A proline in a Cys-Pro-His-Cys motif marks the binding site on this target, a thioredoxin-like fold domain-containing protein from Bacillota. The binder is a nanobody. Computation, rather than measurement, supplies every structure here and every verdict on whether an edit strengthens, weakens or preserves binding.

Target sequence: MKHVRMMYLKGCPHCKAAFAMVKQLQEAYPELRDIHIETIEEQEHKELADSLDYWYVPTYFVDGEKLLEGVPSVDQIERVLRAAL

Starting nanobody: EVQLVESGGGVVQPGGSLRLSCAASGFTVSGNDLYWYRQAAGIERELIAAIIGDDYAFYVDSVKGRFTISRDNSENTMYLQMNSLRAEDTGLYYCARGLGYYYRSGREKNIDSWGQGTLVTVSS

The two are predicted to dock like this:
């Protein structure tokens, strides 16, 4: 499986929505349950966050490729997860 | 001019219910990111519920199952139905409009507009 990284801010409503969407999708689809998402709170990891090319949270990278940046939908989150398969 | 005006706060006993209203003017509630925050004495405002676009309602764990966020596009108003209220729910409740996106860290203002707040007191 490919490496999935989520950059987020604590307190961001869109980030909280993204976490909930991932949970929903993994509960609904067994093939997605083994996907591990490295979740990085950017203020706890400032040097890493500053090294990455993104402007909005949440942002998902799959094997270093930015696949989702900004307001999530369930369909977009599903595409990110399936890209990691 | 964008305005958000909260109402419906008051004093209620533990286990009681209140419905807060957030009347919007200067924009339509449909299609906007809208939030409820609360602020207890001596604490920063905390997000408790959000409607993101038209399709997704979100709640923090401390209110999930007890609070329901909704909107009525015909009244241009957002609501927060608060059930099973507890003493720790006491505070000023604010509605807010987001920018439709959320900047990464280094930007301090990701809320476009705030209401004035409405006080909820849960006490026996």

Numbering is sequential along each chain and follows no antibody scheme. In the starting model, CDR1, CDR2 and framework Leu47 meet the target helix that carries Pro13 and His14. CDR3 runs alongside target Trp55 to Val57, pairing backbone with backbone. Each mutant is compared with the baseline, the best design up to that point.

## Mutant 1

What happens to binding if we change Gly100 to Gln?

Prediction: It gets weaker. This CDR3 glycine only grazes target His14 and Val71, and with glutamine the model finds no reliable binding arrangement. There may be little room for a side chain here.

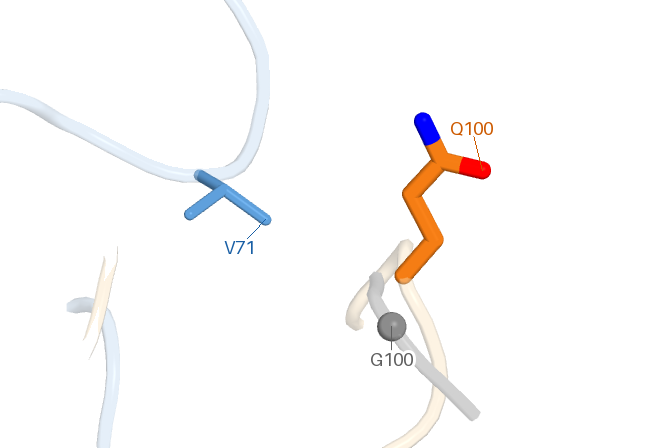
Gly100 to Gln near target Val71, with the old residue in gray, the new in orange and the target in blue. Throughout, dashed lines are the polar contacts of just the one model drawn; a bond that most other predictions lack is treated as absent in the text.

## Mutant 2

Would dropping Arg104 to Asn from the panel mean missing a better binder?

Prediction: No, binding declines. In CDR3, Arg104 forms a salt bridge with target Asp50, hydrogen-bonds to the backbone of target Ala49 and rests against target Ala49, Tyr54 and Trp55. Its backbone also pairs with that of Trp55. Asparagine, short and neutral, probably cannot span this patch, and the complex becomes uncertain.

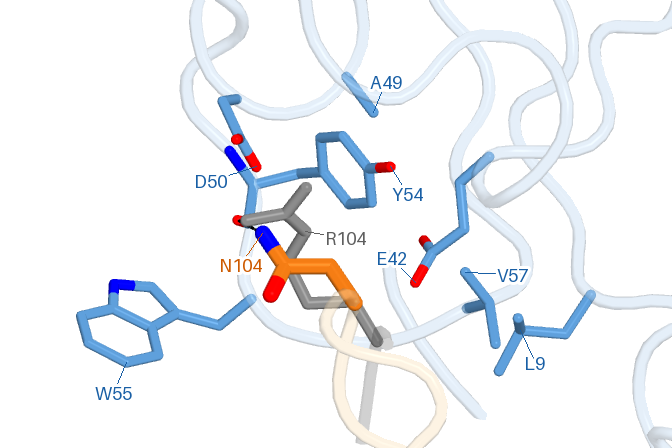
Arg104 to Asn, with target Ala49, Asp50, Tyr54 and Trp55.

## Mutant 3

What happens to binding when the nanobody carries Arg104 to Gly?

Prediction: It probably deteriorates. Glycine could in principle keep the backbone hydrogen bond to target Trp55, yet no convincing complex forms. This suggests that the arginine side chain itself matters.

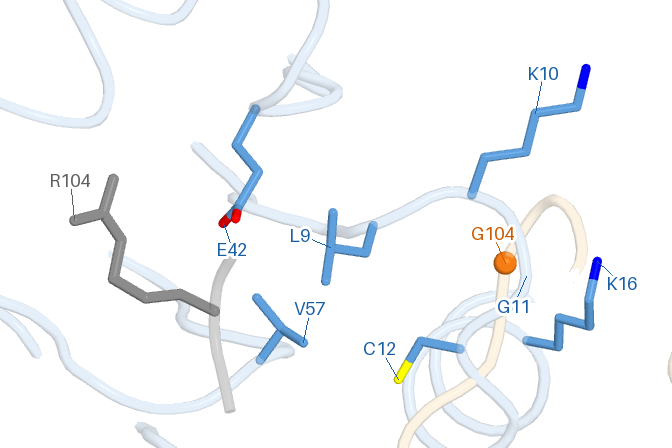
Arg104 to Gly, laid onto the baseline's pose, with target Leu9, Cys12, Glu42 and Val57.

## Mutant 4

What if we go with Asp33 to Phe?

Prediction: Binding is roughly unchanged. In CDR1, Asp33 touches target His14 and hydrogen-bonds to it. Phenylalanine loses the bond but keeps the contact and also reaches target Val71, so added packing may offset the loss. The baseline keeps Asp33.

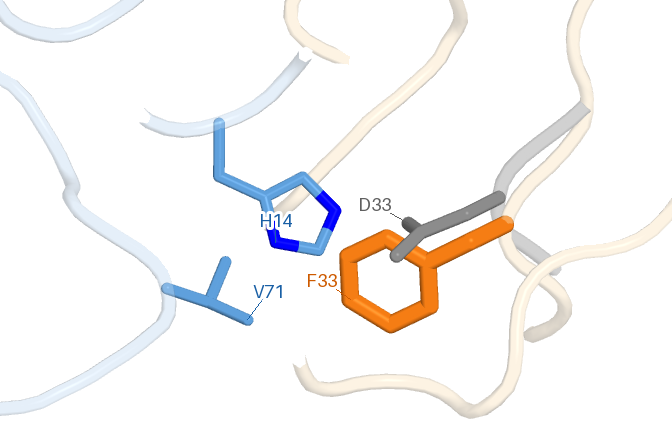
Asp33 to Phe beside target His14 and Val71.

## Mutant 5

If we skip Gly100 to Asn, do we miss a better binder?

Prediction: No, binding falls. Asparagine is shorter than glutamine, but glycine's light touch on target His14 and Val71 again gives way to an uncertain complex. Even a modest side chain seems too much.

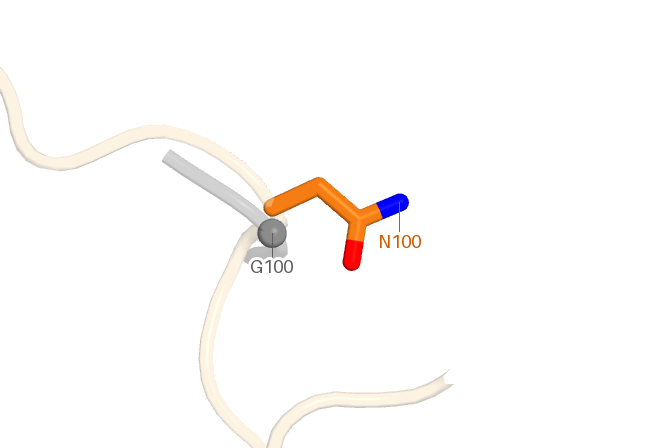
Gly100 to Asn, with no target residue close enough to be drawn.

## Mutant 6

How does binding respond when the nanobody carries Gly100 to Ile?

Prediction: It probably worsens. A hydrophobic side chain near target His14 and Val71 leaves the docking unresolved, as the polar ones do. The loop likely needs glycine's small size or its backbone freedom.

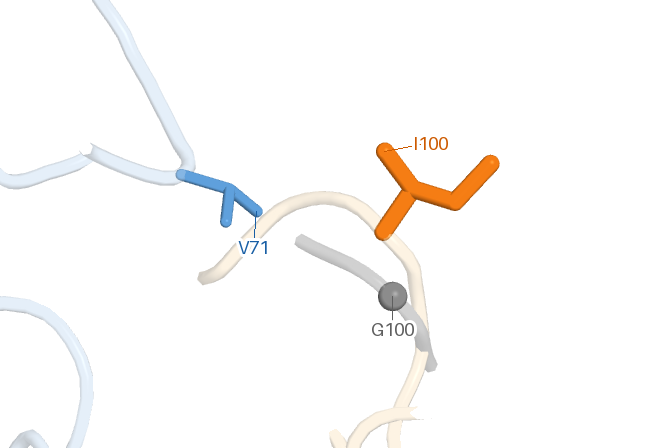
Gly100 to Ile near target Val71.

## Mutant 7

What happens if we switch Tyr103 to Ile?

Prediction: Binding weakens. Tyr103 in CDR3 lies against target Tyr56, and the isoleucine mutant cannot be placed with confidence. Isoleucine branches right next to the backbone, which may suit this stretch of loop poorly.

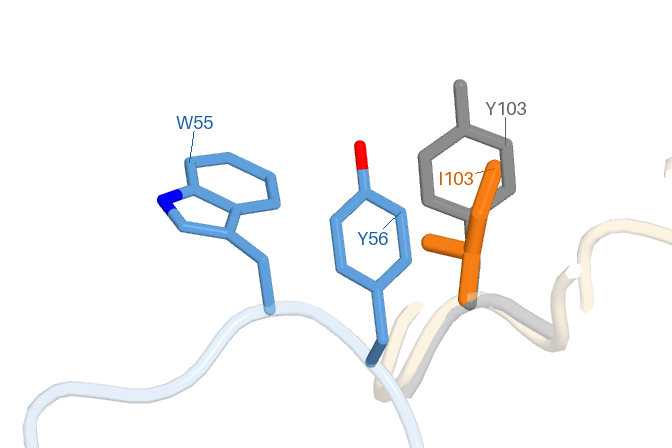
Tyr103 to Ile beside target Trp55 and Tyr56.

## Mutant 8

Would we lose a better binder by dropping the combination of Asp33 to Glu, Phe58 to Arg and Arg104 to Tyr?

Prediction: No, binding declines. The original residues contact target His14, Lys16 and the Asp50 patch, respectively, and the mutant has no dependable fit. Losing the salt bridge could hurt, as could a positive charge in CDR2 beside target Lys16, but the three effects cannot be separated.

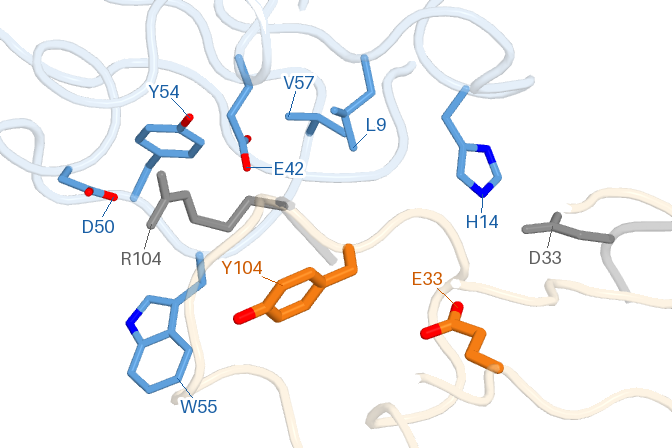
Arg104 to Tyr and Asp33 to Glu, with target His14, Asp50, Tyr54 and Trp55.

## Mutant 9

What becomes of binding with Gly98 to Val?

Prediction: It probably deteriorates. Gly98 in CDR3 has no steady contact with the target, so contacts do not explain why the mutant fails to settle on it. Valine may disturb the loop's shape.

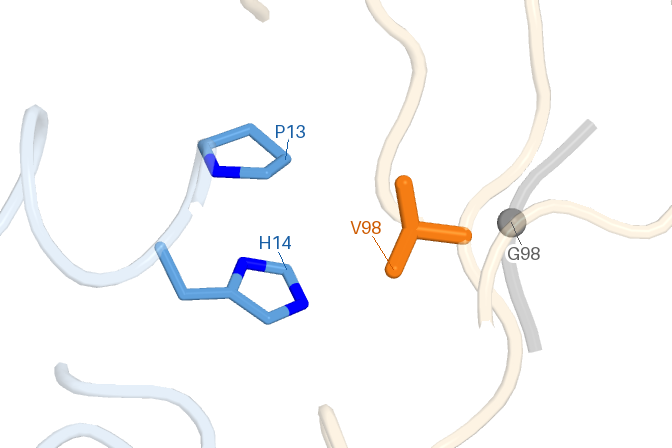
Gly98 to Val, with target Pro13 and His14.

## Mutant 10

What happens to binding if we trim Tyr101 to Ala?

Prediction: It gets weaker. Like Tyr103, this CDR3 tyrosine leans on target Tyr56. Alanine's methyl group is probably too small to replace the ring, and no clear binding arrangement emerges.

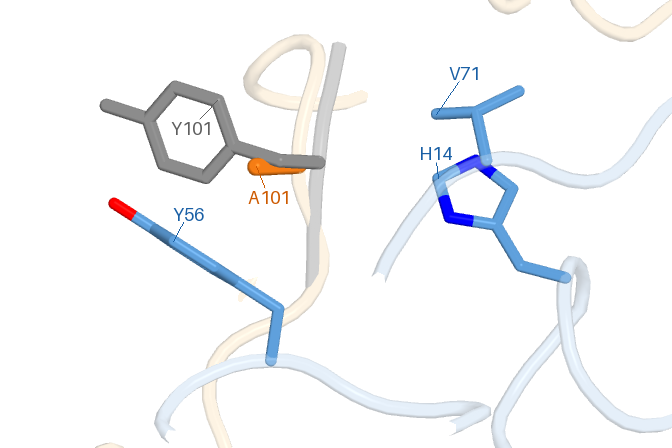
Tyr101 to Ala, with target His14, Tyr56 and Val71.

## Mutant 11

Would leaving out Tyr103 to Leu cost us a better binder?

Prediction: No, it binds about the same. Leucine preserves the contact with target Tyr56, so a ring appears optional here. Since its isomer isoleucine fares worse, shape seems to matter. The baseline keeps Tyr103.

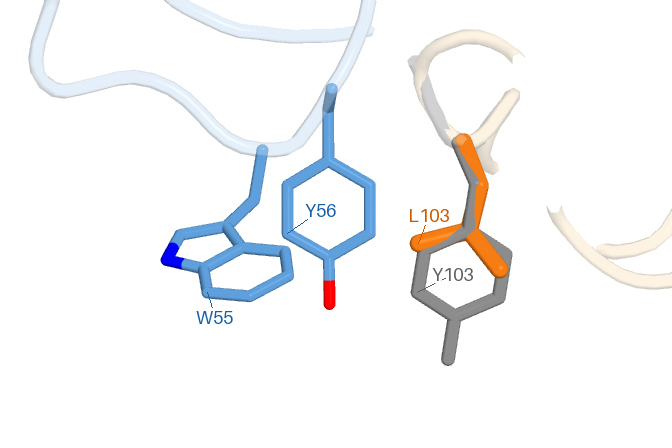
Tyr103 to Leu beside target Trp55 and Tyr56.

## Mutant 12

What happens to binding when the nanobody carries Tyr35 to Met?

Prediction: It probably weakens. Tyr35 in CDR1 sits against target Pro13, whereas methionine leaves the complex in doubt. Aromatic faces pack well on proline rings, and a flexible chain may be a poor substitute.

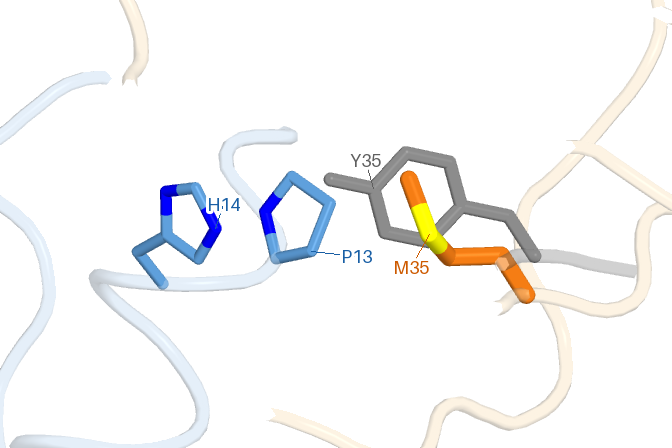
Tyr35 to Met beside target Pro13 and His14.

## Mutant 13

What if we go with Ile52 to Leu?

Prediction: Binding improves. Both side chains at this CDR2 position touch target His14, so the contacts alone do not explain the gain. Moving the branch one carbon outward may give a closer fit. Leu52 joins the baseline.

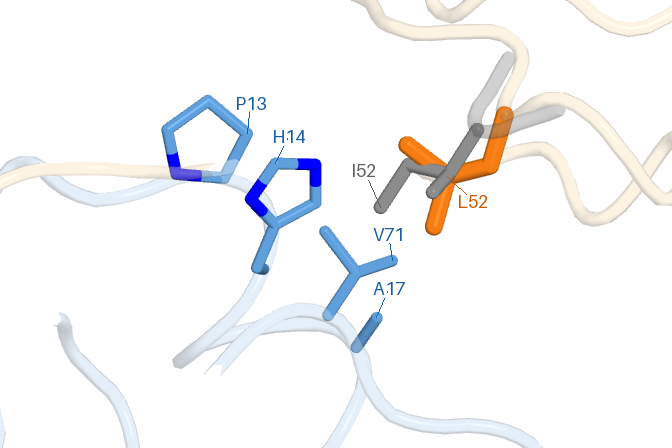
Ile52 to Leu, with target Pro13, His14, Ala17 and Val71.

## Mutant 14

Would dropping Tyr35 to Phe mean missing a better binder?

Prediction: Yes, it binds better. In the current baseline, Tyr35 touches target Pro13 and also hydrogen-bonds to target His14. Phenylalanine keeps only the proline contact, suggesting that the ring matters more than the hydroxyl. Meanwhile, binder Phe58 gains a contact with target Ala20 and loses one with Pro13. Phe35 is carried forward.

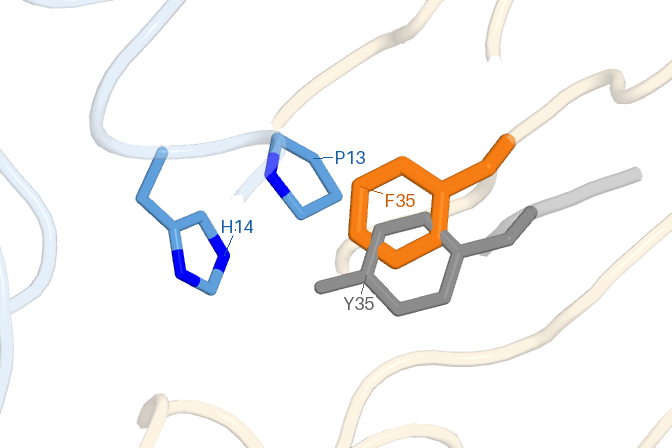
Tyr35 to Phe beside target Pro13 and His14.

## Mutant 15

How does binding respond to changing the nanobody's own Tyr56 to His?

Prediction: It probably deteriorates sharply. This CDR2 tyrosine now rests on target Met21 and Val74 and hydrogen-bonds to target Gln24. Histidine gives no trustworthy complex, perhaps because its smaller, more polar ring covers that hydrophobic surface poorly.

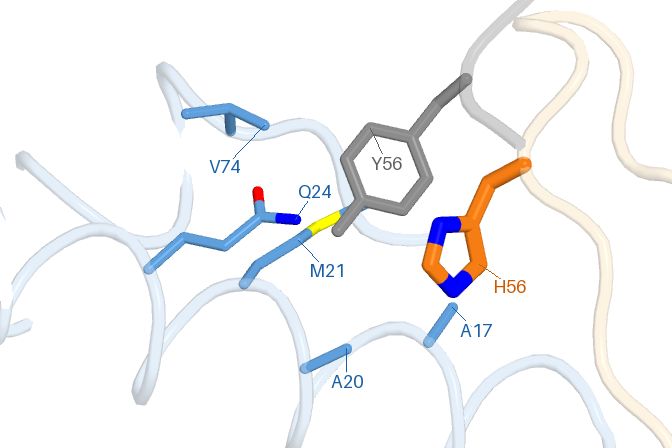
Binder Tyr56 to His, with target Met21, Gln24 and Val74.

## Mutant 16

What happens if we change Phe35 to Thr?

Prediction: Binding gets much weaker. The ring against target Pro13 is gone, and the model cannot dock the mutant reliably. Together with the methionine result, this points to a need for an aromatic face.

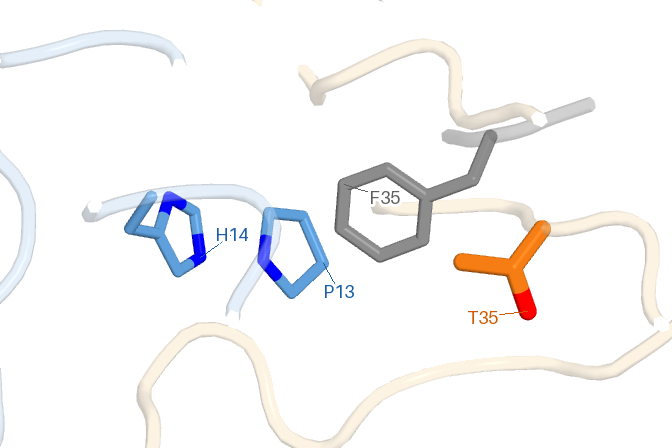
Phe35 to Thr beside target Pro13 and His14.

## Mutant 17

If we pass over Phe58 to Val, do we miss a better binder?

Prediction: Yes, binding strengthens. Phe58 in CDR2 touches target Lys16, Ala17 and Ala20, and valine keeps the first two. Binder Val60 now reaches target Lys16, although binder Lys64 comes near the like charge of target Lys23. The smaller residue may let the nanobody sit better against the helix. Val58 enters the baseline.

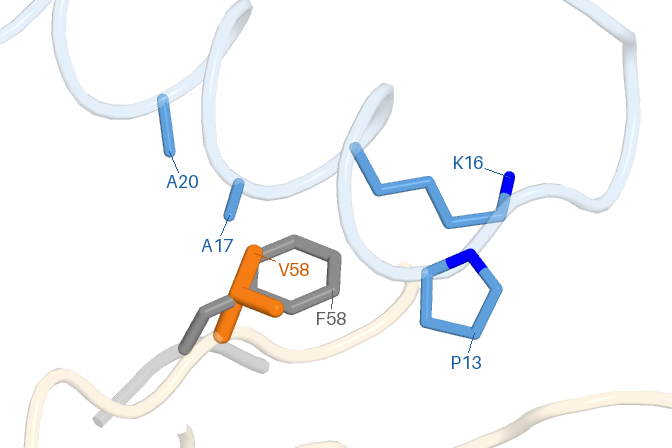
Phe58 to Val, with target Pro13, Lys16, Ala17 and Ala20.

## Mutant 18

What happens to binding when this newer baseline carries Arg104 to Asn?

Prediction: It probably falls steeply. Arginine still links target Ala49, Asp50, Tyr54 and Trp55, and asparagine again leaves the complex unresolved. The gains elsewhere apparently cannot replace this anchor.

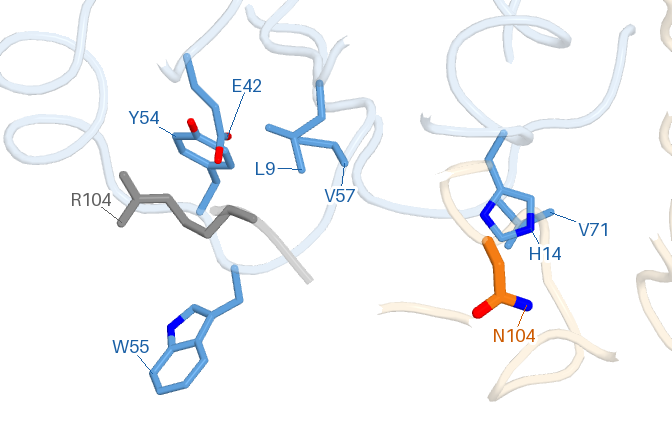
Arg104 to Asn, laid onto the baseline's pose, with target Glu42, Tyr54, Trp55 and Val57.

## Mutant 19

What if we combine Phe35 to Tyr, Tyr56 to Phe and Ser105 to Gly in the nanobody?

Prediction: Binding improves greatly. Tyr35 keeps a ring on target Pro13. Phe56 holds on to target Met21 and trades Val74 and the Gln24 hydrogen bond for target Ala17 and Ala20, a nonpolar surface suited to a plain ring. In CDR3, Gly105 loses serine's side-chain hydrogen bond to target Glu42 but retains the backbone one.

Elsewhere, binder Ala50 and Val58 gain contacts with target Pro13, binder Leu52 picks up target His14 again, and binder Lys64 no longer sits near target Lys23. The nanobody may be seated better on the helix, though no single edit can take the credit. All three are kept.

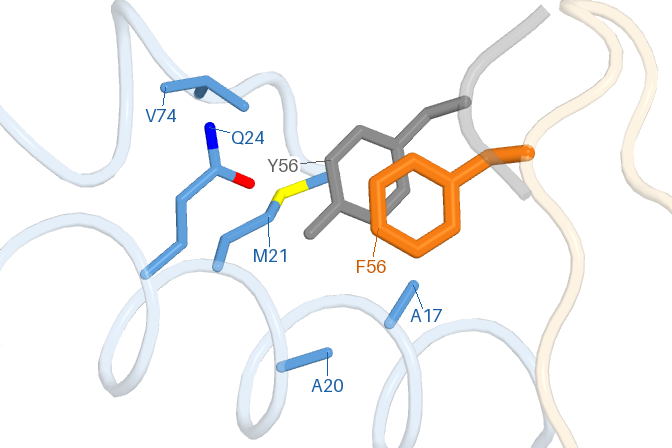
Binder Tyr56 to Phe, with target Ala17, Ala20, Met21, Gln24 and Val74.

## What this target wants

The best design overall is mutant 19, predicted to bind far better than the start. Its net edits are Ile52 to Leu, Tyr56 to Phe, Phe58 to Val and Ser105 to Gly.

Final sequence: EVQLVESGGGVVQPGGSLRLSCAASGFTVSGNDLYWYRQAAGIERELIAAILGDDFAVYVDSVKGRFTISRDNSENTMYLQMNSLRAEDTGLYYCARGLGYYYRGGREKNIDSWGQGTLVTVSS

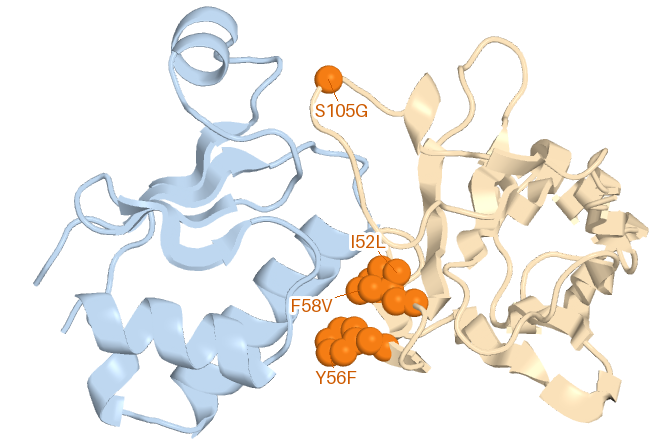
The final complex, with the target in pale blue, the binder in pale orange and the side chains that differ from the start as orange spheres.

Along the target helix, the predictions favor well-fitted hydrophobic side chains: an aromatic ring at binder position 35 against Pro13, leucine at 52 against His14 and valine at 58 against Pro13, Lys16 and Ala17. Position 56 suits a largely nonpolar ring against target Met21, though phenylalanine is tested only alongside other edits. Position 33 accepts either aspartate or phenylalanine.

In CDR3, they favor tyrosine at 101 and tyrosine or leucine at 103, both against target Tyr56. Binder Tyr102, never edited, touches target Leu9, Cys12 and Pro13 and pairs with the backbone of Val57. Arg104 appears to anchor the loop, forming salt bridges with target Glu42 and Asp50 in the final model.

The predictions argue against replacing Arg104, adding side chains at Gly98 or Gly100, removing the ring at 35 or 101, and placing isoleucine at 103 or histidine at 56.